# Side-chain replacements in a nanobody against a stress-response A/B barrel protein

The target is a stress-response A/B barrel domain-containing protein from Microbacteriaceae. The site combines a helical surface, bearing both basic and nonpolar side chains, with neighbouring strands and loops.

Target sequence: MLIHVVSWKIADAAGPEGQQKIASIVAGLESLVGAVPSIRSLRVGPSVVTGPNHWDLGLVVEFNDEVGLEAYQVHPEHQKVGAQIRLLVSGQAVVDFLV

Starting nanobody (VHH) sequence: EVQLVESGGGLVQPGRSLTLSCAASGFTISPFEMTWYRQAPGKQRELVAFIGSRTIIYADSVKGRFTISRDNAKNSIYLQMNSLRPEDTALYYCAAFKEEPGSSNGFKNYWGQGTQVTVSS

All structures and outcomes here are computed predictions that have not been tested experimentally. Residues are numbered sequentially along each chain, not by an antibody scheme.

In the starting model, the binder's framework and CDR2 cover the helical surface. Binder Tyr37, Arg45 and Trp111 gather around target Leu87, while binder Glu33 (CDR1) and Asp60 form salt bridges with target Arg86 and Lys80, respectively. CDR3 reaches from target Arg86 to the strand carrying Gln92.

Design 1. Following F107W in CDR3, the complex shows impaired predicted binding. Binder Phe107 lies across target Val89, Ser90, Gly91 and Gln92, whereas the tryptophan variant cannot be placed with confidence. The larger ring may fit this stretch poorly, although no reliable contacts confirm that. The starting design remains the current lead.

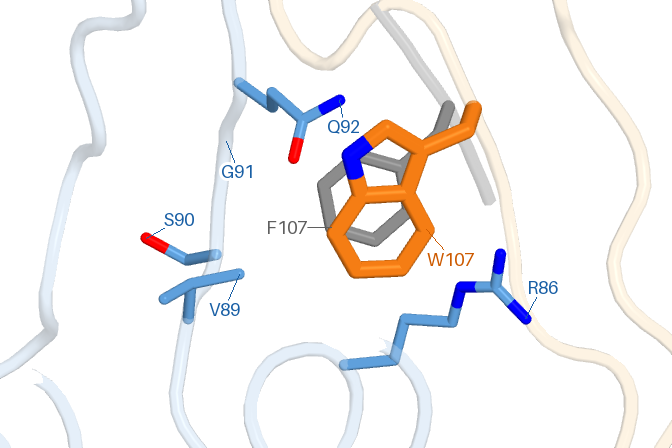
F107W, with the old side chain in gray, the new one in orange, and target Arg86, Val89, Ser90, Gly91 and Gln92 in blue. Dashes in these pictures mark polar contacts in a single prediction; the discussion ignores those that don't recur across predictions.

Design 2. Against the target, the I57V form is predicted to perform better than the current lead. At this CDR2 position, valine keeps isoleucine's contacts with target Pro76, Gln79 and Lys80, and binder Leu47 gains a contact with Lys80. A branched side chain one carbon smaller may let the neighbouring framework settle closer to the helix. I57V is carried forward.

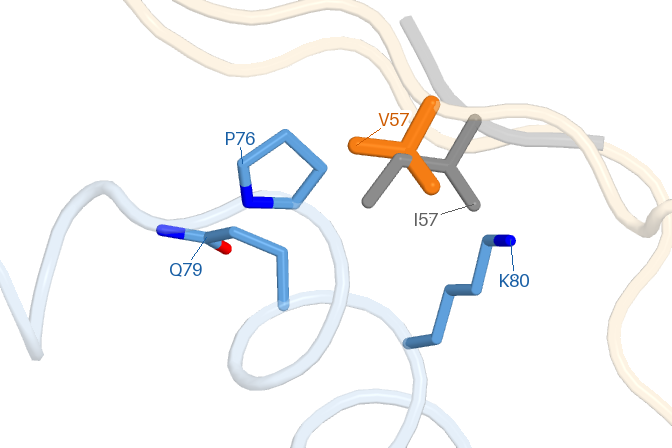
I57V beside target Pro76, Gln79 and Lys80.

Design 3. The S104F variant is predicted to bind about as tightly as the current lead. The backbone of Ser104, in CDR3, forms a hydrogen bond with target Lys9, while phenylalanine only grazes target Trp55. Binder Asn105 also loses its hydrogen bond to Lys9, so these bonds appear to contribute little, perhaps because water readily replaces them. Serine is retained.

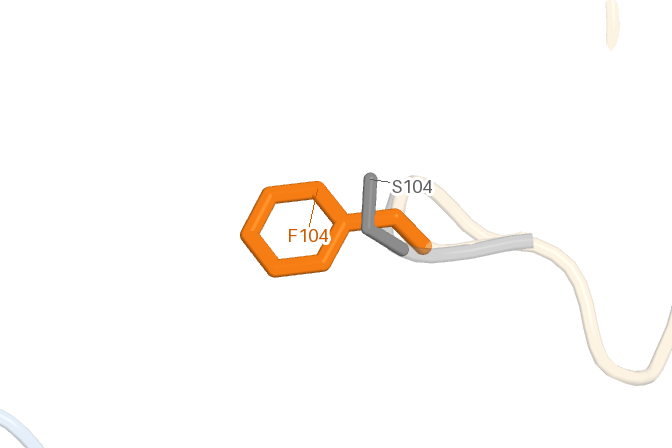
S104F, with no target residue near enough to be drawn.

Design 4. Following F107G, the modelled complex shows impaired binding. Glycine makes no lasting contact where the phenyl ring covered target Val89 through Gln92, and the bond from binder Asn105 to target Lys9 disappears. Lost packing and a more flexible loop are likely causes. Together with design 1, this suggests that the position needs a side chain of about phenylalanine's size, and Phe107 stays.

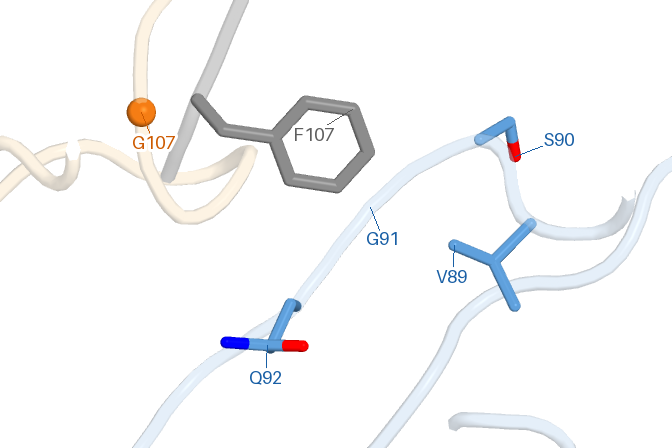
F107G beside target Val89, Ser90, Gly91 and Gln92.

Design 5. The Y58W form is predicted to perform on a par with the current lead. Both tyrosine and tryptophan at this CDR2 position only brush target Lys80. The residue seems to lie at the margin of the interface, where a larger ring finds nothing more to cover. The replacement is not adopted.

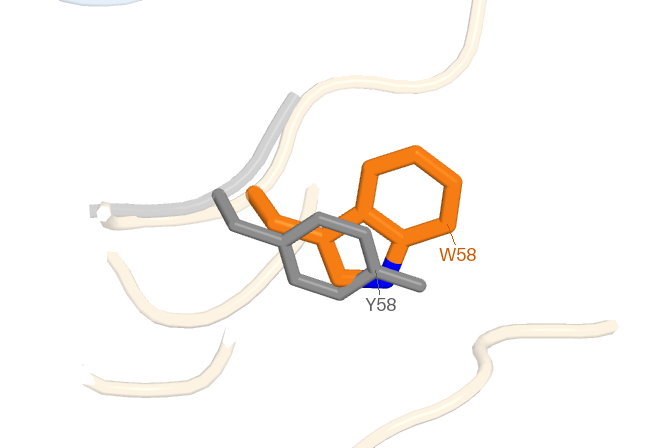
Y58W, with no target residue within drawing distance.

Design 6. The F97V variant is predicted to bind far less tightly than the current lead. Phe97, in CDR3, rests against target Arg86, and with valine the model finds no dependable arrangement. An aromatic face can engage arginine's flat, charged guanidinium group through stacking and cation–π attraction. Valine offers neither the ring nor the reach, which plausibly explains the large loss. Phe97 is kept.

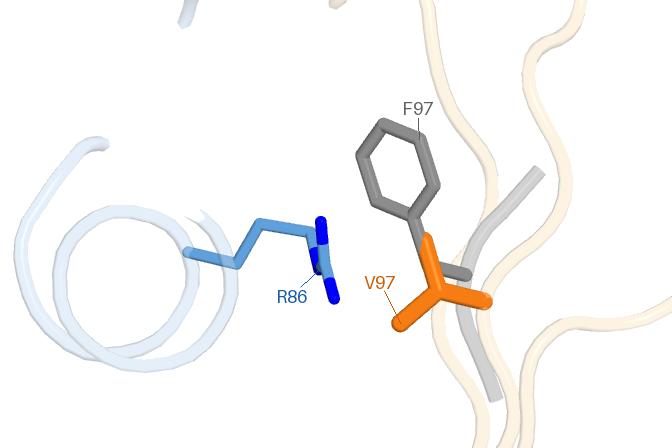
F97V beside target Arg86.

Design 7. Following F50W in CDR2, computed binding is impaired. Both rings lie against target Gln79, so the contacts do not explain the decline. The bulkier indole may be harder to accommodate against the helix, and it gains no new partner in return. The current lead is unchanged.

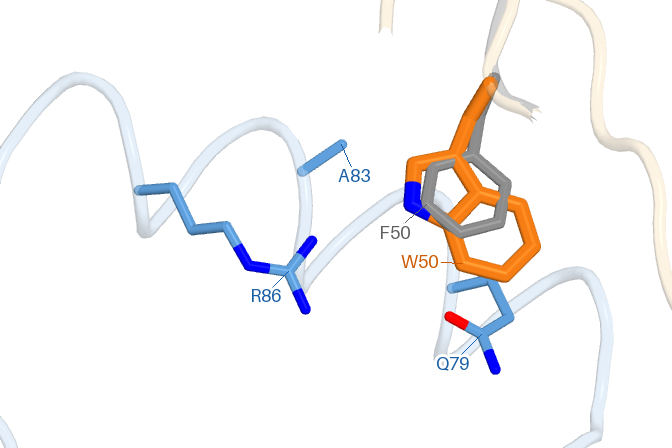
F50W with target Gln79, Ala83 and Arg86.

Design 8. Against the target, the G106L form is predicted to perform worse than the current lead. Gly106, in CDR3, only skims target Gln92, whereas leucine packs against target Trp55 and Gly91. Target Gln92 also gains packing from binder Phe97 and a backbone-to-backbone hydrogen bond with binder Phe107. However, binder Ser104 and Asn105 lose their bonds to target Lys9, and Asn105 leaves target Ser90. Glycine may permit a loop shape that leucine distorts, at a cost the new contacts do not repay. Gly106 stays.

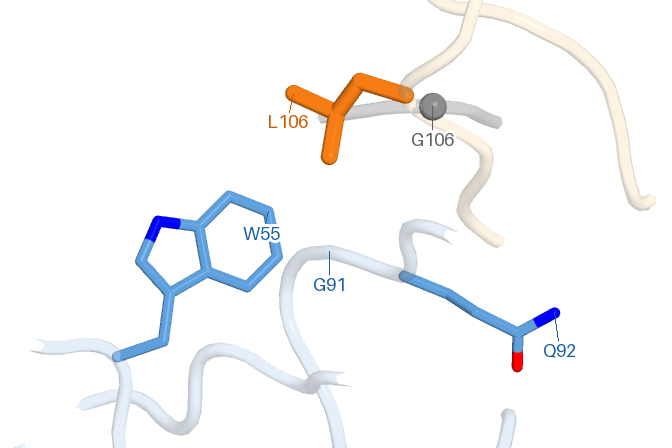
G106L with target Trp55, Gly91 and Gln92.

Design 9. The F97D variant is expected to bind less tightly than the current lead. Aspartate still lies against target Arg86 and adds a salt bridge to it, while binder Ser104 and Asn105 lose their hydrogen bonds to target Lys9. Charge pairing may explain why the decline is smaller than with valine. Yet it seems an incomplete substitute for the ring, perhaps because Arg86 already has an acidic partner in binder Glu33. The replacement is dropped.

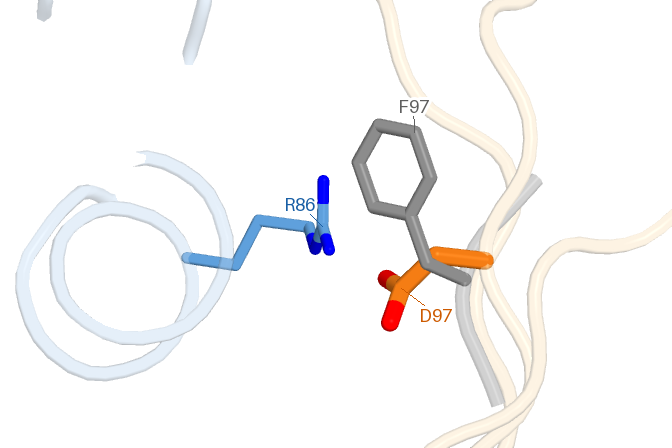
F97D beside target Arg86.

Design 10. Following E100D in CDR3, the complex shows improved predicted binding. Neither glutamate nor aspartate holds a stable contact with the target, and the only change elsewhere is that binder Val57 stops packing against target Gln79. The contacts do not account for the gain, though the shorter acidic side chain might favor a suitable loop conformation. E100D joins I57V in the current lead.

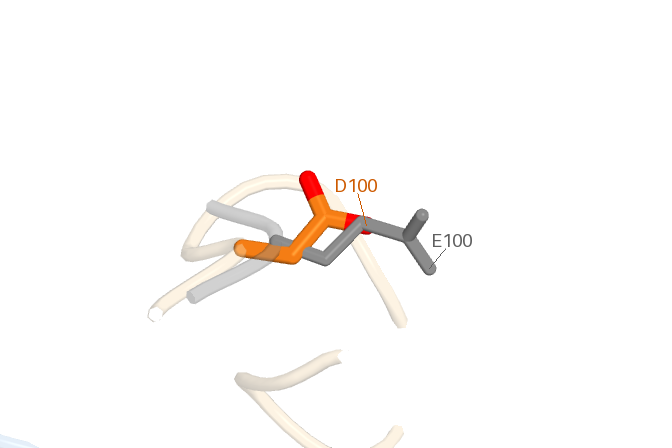
E100D, with no target residue close enough to appear.

Design 11. The G106L form, now built on the lead containing Asp100, is predicted to perform far worse than that lead. Leucine trades glycine's light touch on target Gln92 for packing against target Trp55, and binder Val57 regains target Gln79. Binder Asn105 loses its bond to target Lys9, and binder Asn109 loses its bond to the backbone of target Arg86. This again suggests a distorted CDR3, and the spread of the disturbance to Arg86 may explain the larger penalty. Glycine is retained.

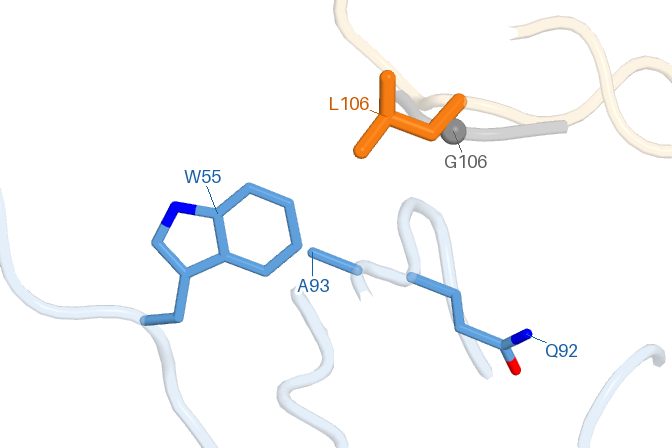
G106L with target Trp55, Gln92 and Ala93.

Design 12. The S104P variant is modelled as binding about as tightly as the current lead. In that lead, Ser104 makes only glancing contact with target Lys9 and Trp55, and proline merely brushes Lys9. Proline restricts the backbone and removes its amide hydrogen, but this part of CDR3 apparently tolerates both changes. The replacement is not carried forward.

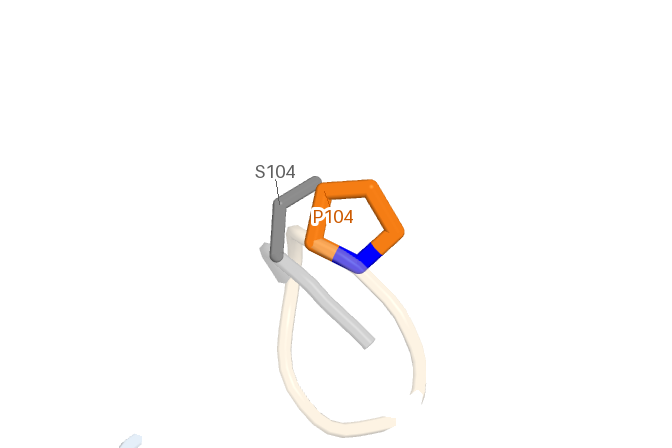
S104P, with no target residue near enough to be shown.

Design 13. Following F97L, predicted binding is severely impaired. In place of the phenyl ring's packing against target Arg86, the leucine variant yields no trustworthy placement. Leucine is hydrophobic and closer to phenylalanine in size than valine is, yet it also fares badly. The flat aromatic face, more than nonpolar bulk, therefore seems to be what suits Arg86. Phe97 stays.

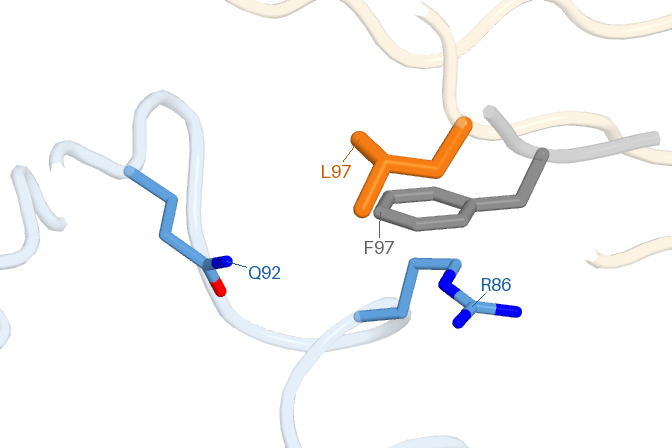
F97L with target Arg86 and Gln92.

Design 14. Against the target, the T55M form is predicted to perform worse than the current lead. Binder Thr55, in CDR2, both packs against target Gln79 and forms a hydrogen bond with it. Methionine spreads over target Val74, Pro76 and Gln79, and binder Val57 regains Gln79, but the hydrogen bond is gone. The wider packing may not offset that loss and the cost of ordering a long, flexible side chain. Threonine is kept.

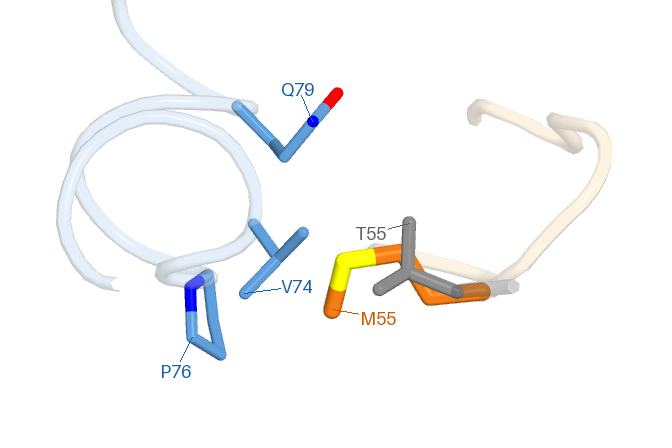
T55M beside target Val74, Pro76 and Gln79.

Design 15. The N109Q variant is predicted to bind more tightly than the current lead. Glutamine preserves the hydrogen bond from this CDR3 position to the backbone of target Arg86, and binder Val57 packs against target Gln79 again. The extra methylene may let the same bond form with less strain, although the contacts do not establish this. N109Q is carried forward with I57V and E100D.

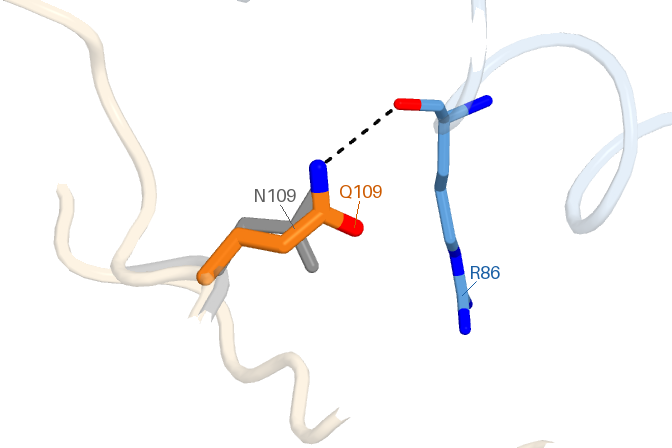
N109Q beside target Arg86.

Design 16. Following S104E, computed binding is essentially unchanged. Glutamate, like serine, only skims target Lys9 and Trp55, and it forms no salt bridge despite the nearby positive charge. As with phenylalanine and proline, the side chain seems too peripheral to matter. The current lead stands.

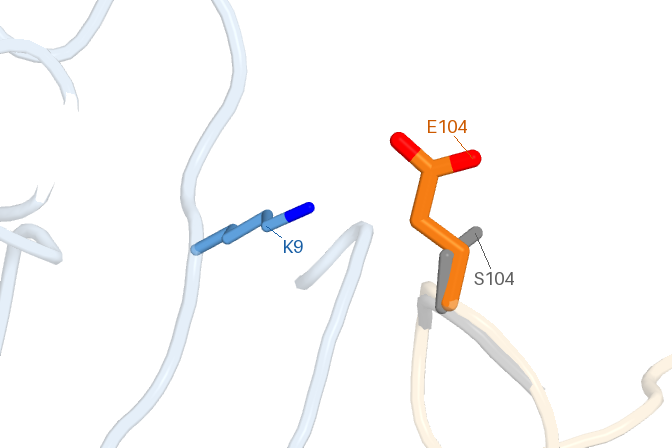
S104E beside target Lys9.

The best design overall is design 15, which carries I57V, E100D and N109Q. It is predicted to perform far better than the starting nanobody, and its interface is modelled with moderate confidence.

Final sequence: EVQLVESGGGLVQPGRSLTLSCAASGFTISPFEMTWYRQAPGKQRELVAFIGSRTIVYADSVKGRFTISRDNAKNSIYLQMNSLRPEDTALYYCAAFKEDPGSSNGFKQYWGQGTQVTVSS

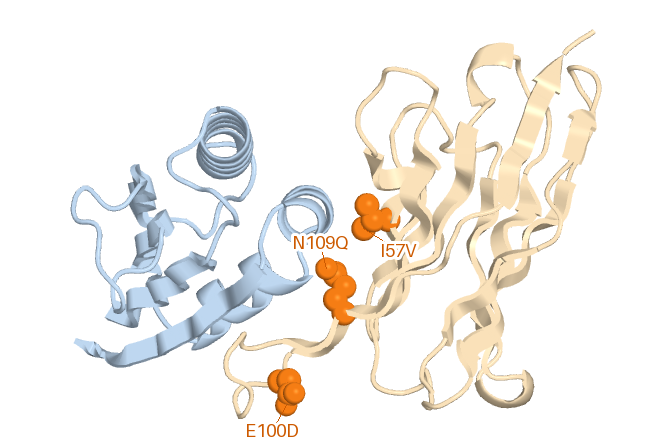
The final complex, with the target in pale blue, the binder in pale orange and the side chains that differ from the start as orange spheres.

Against this target, the predictions favor a binder that surrounds target Arg86 with an aromatic ring at position 97, an acid at 33 and a hydrogen bond to its backbone from 109, where glutamine outperforms asparagine. Along the adjoining strand, they favor binder Phe107 across target Val89 through Gln92, glycine at 106, and backbone pairing between binder Asn105 and target Gln92.

On the helical surface, the favored model keeps binder Tyr37, Arg45 and Trp111 around target Leu87, and binder Leu47 against target Lys80 and Ala83. Salt bridges join binder Asp60 to target Lys80 and binder Arg54 to target Glu70. The CDR2 positions that pack here do better with the smaller side chains tried: valine at 57, phenylalanine at 50 and threonine at 55, which rests on target Val74 in the final model.

The predictions disfavor aliphatic or acidic replacements at binder position 97, tryptophan at 50 or 107, glycine at 107, leucine at 106 and methionine at 55, even where new contacts appear. Positions 58 and 104 tolerate the replacements tried without benefit. The predicted gains come from one-carbon adjustments that preserve side-chain chemistry, including aspartate at 100, which has no lasting contact with the target.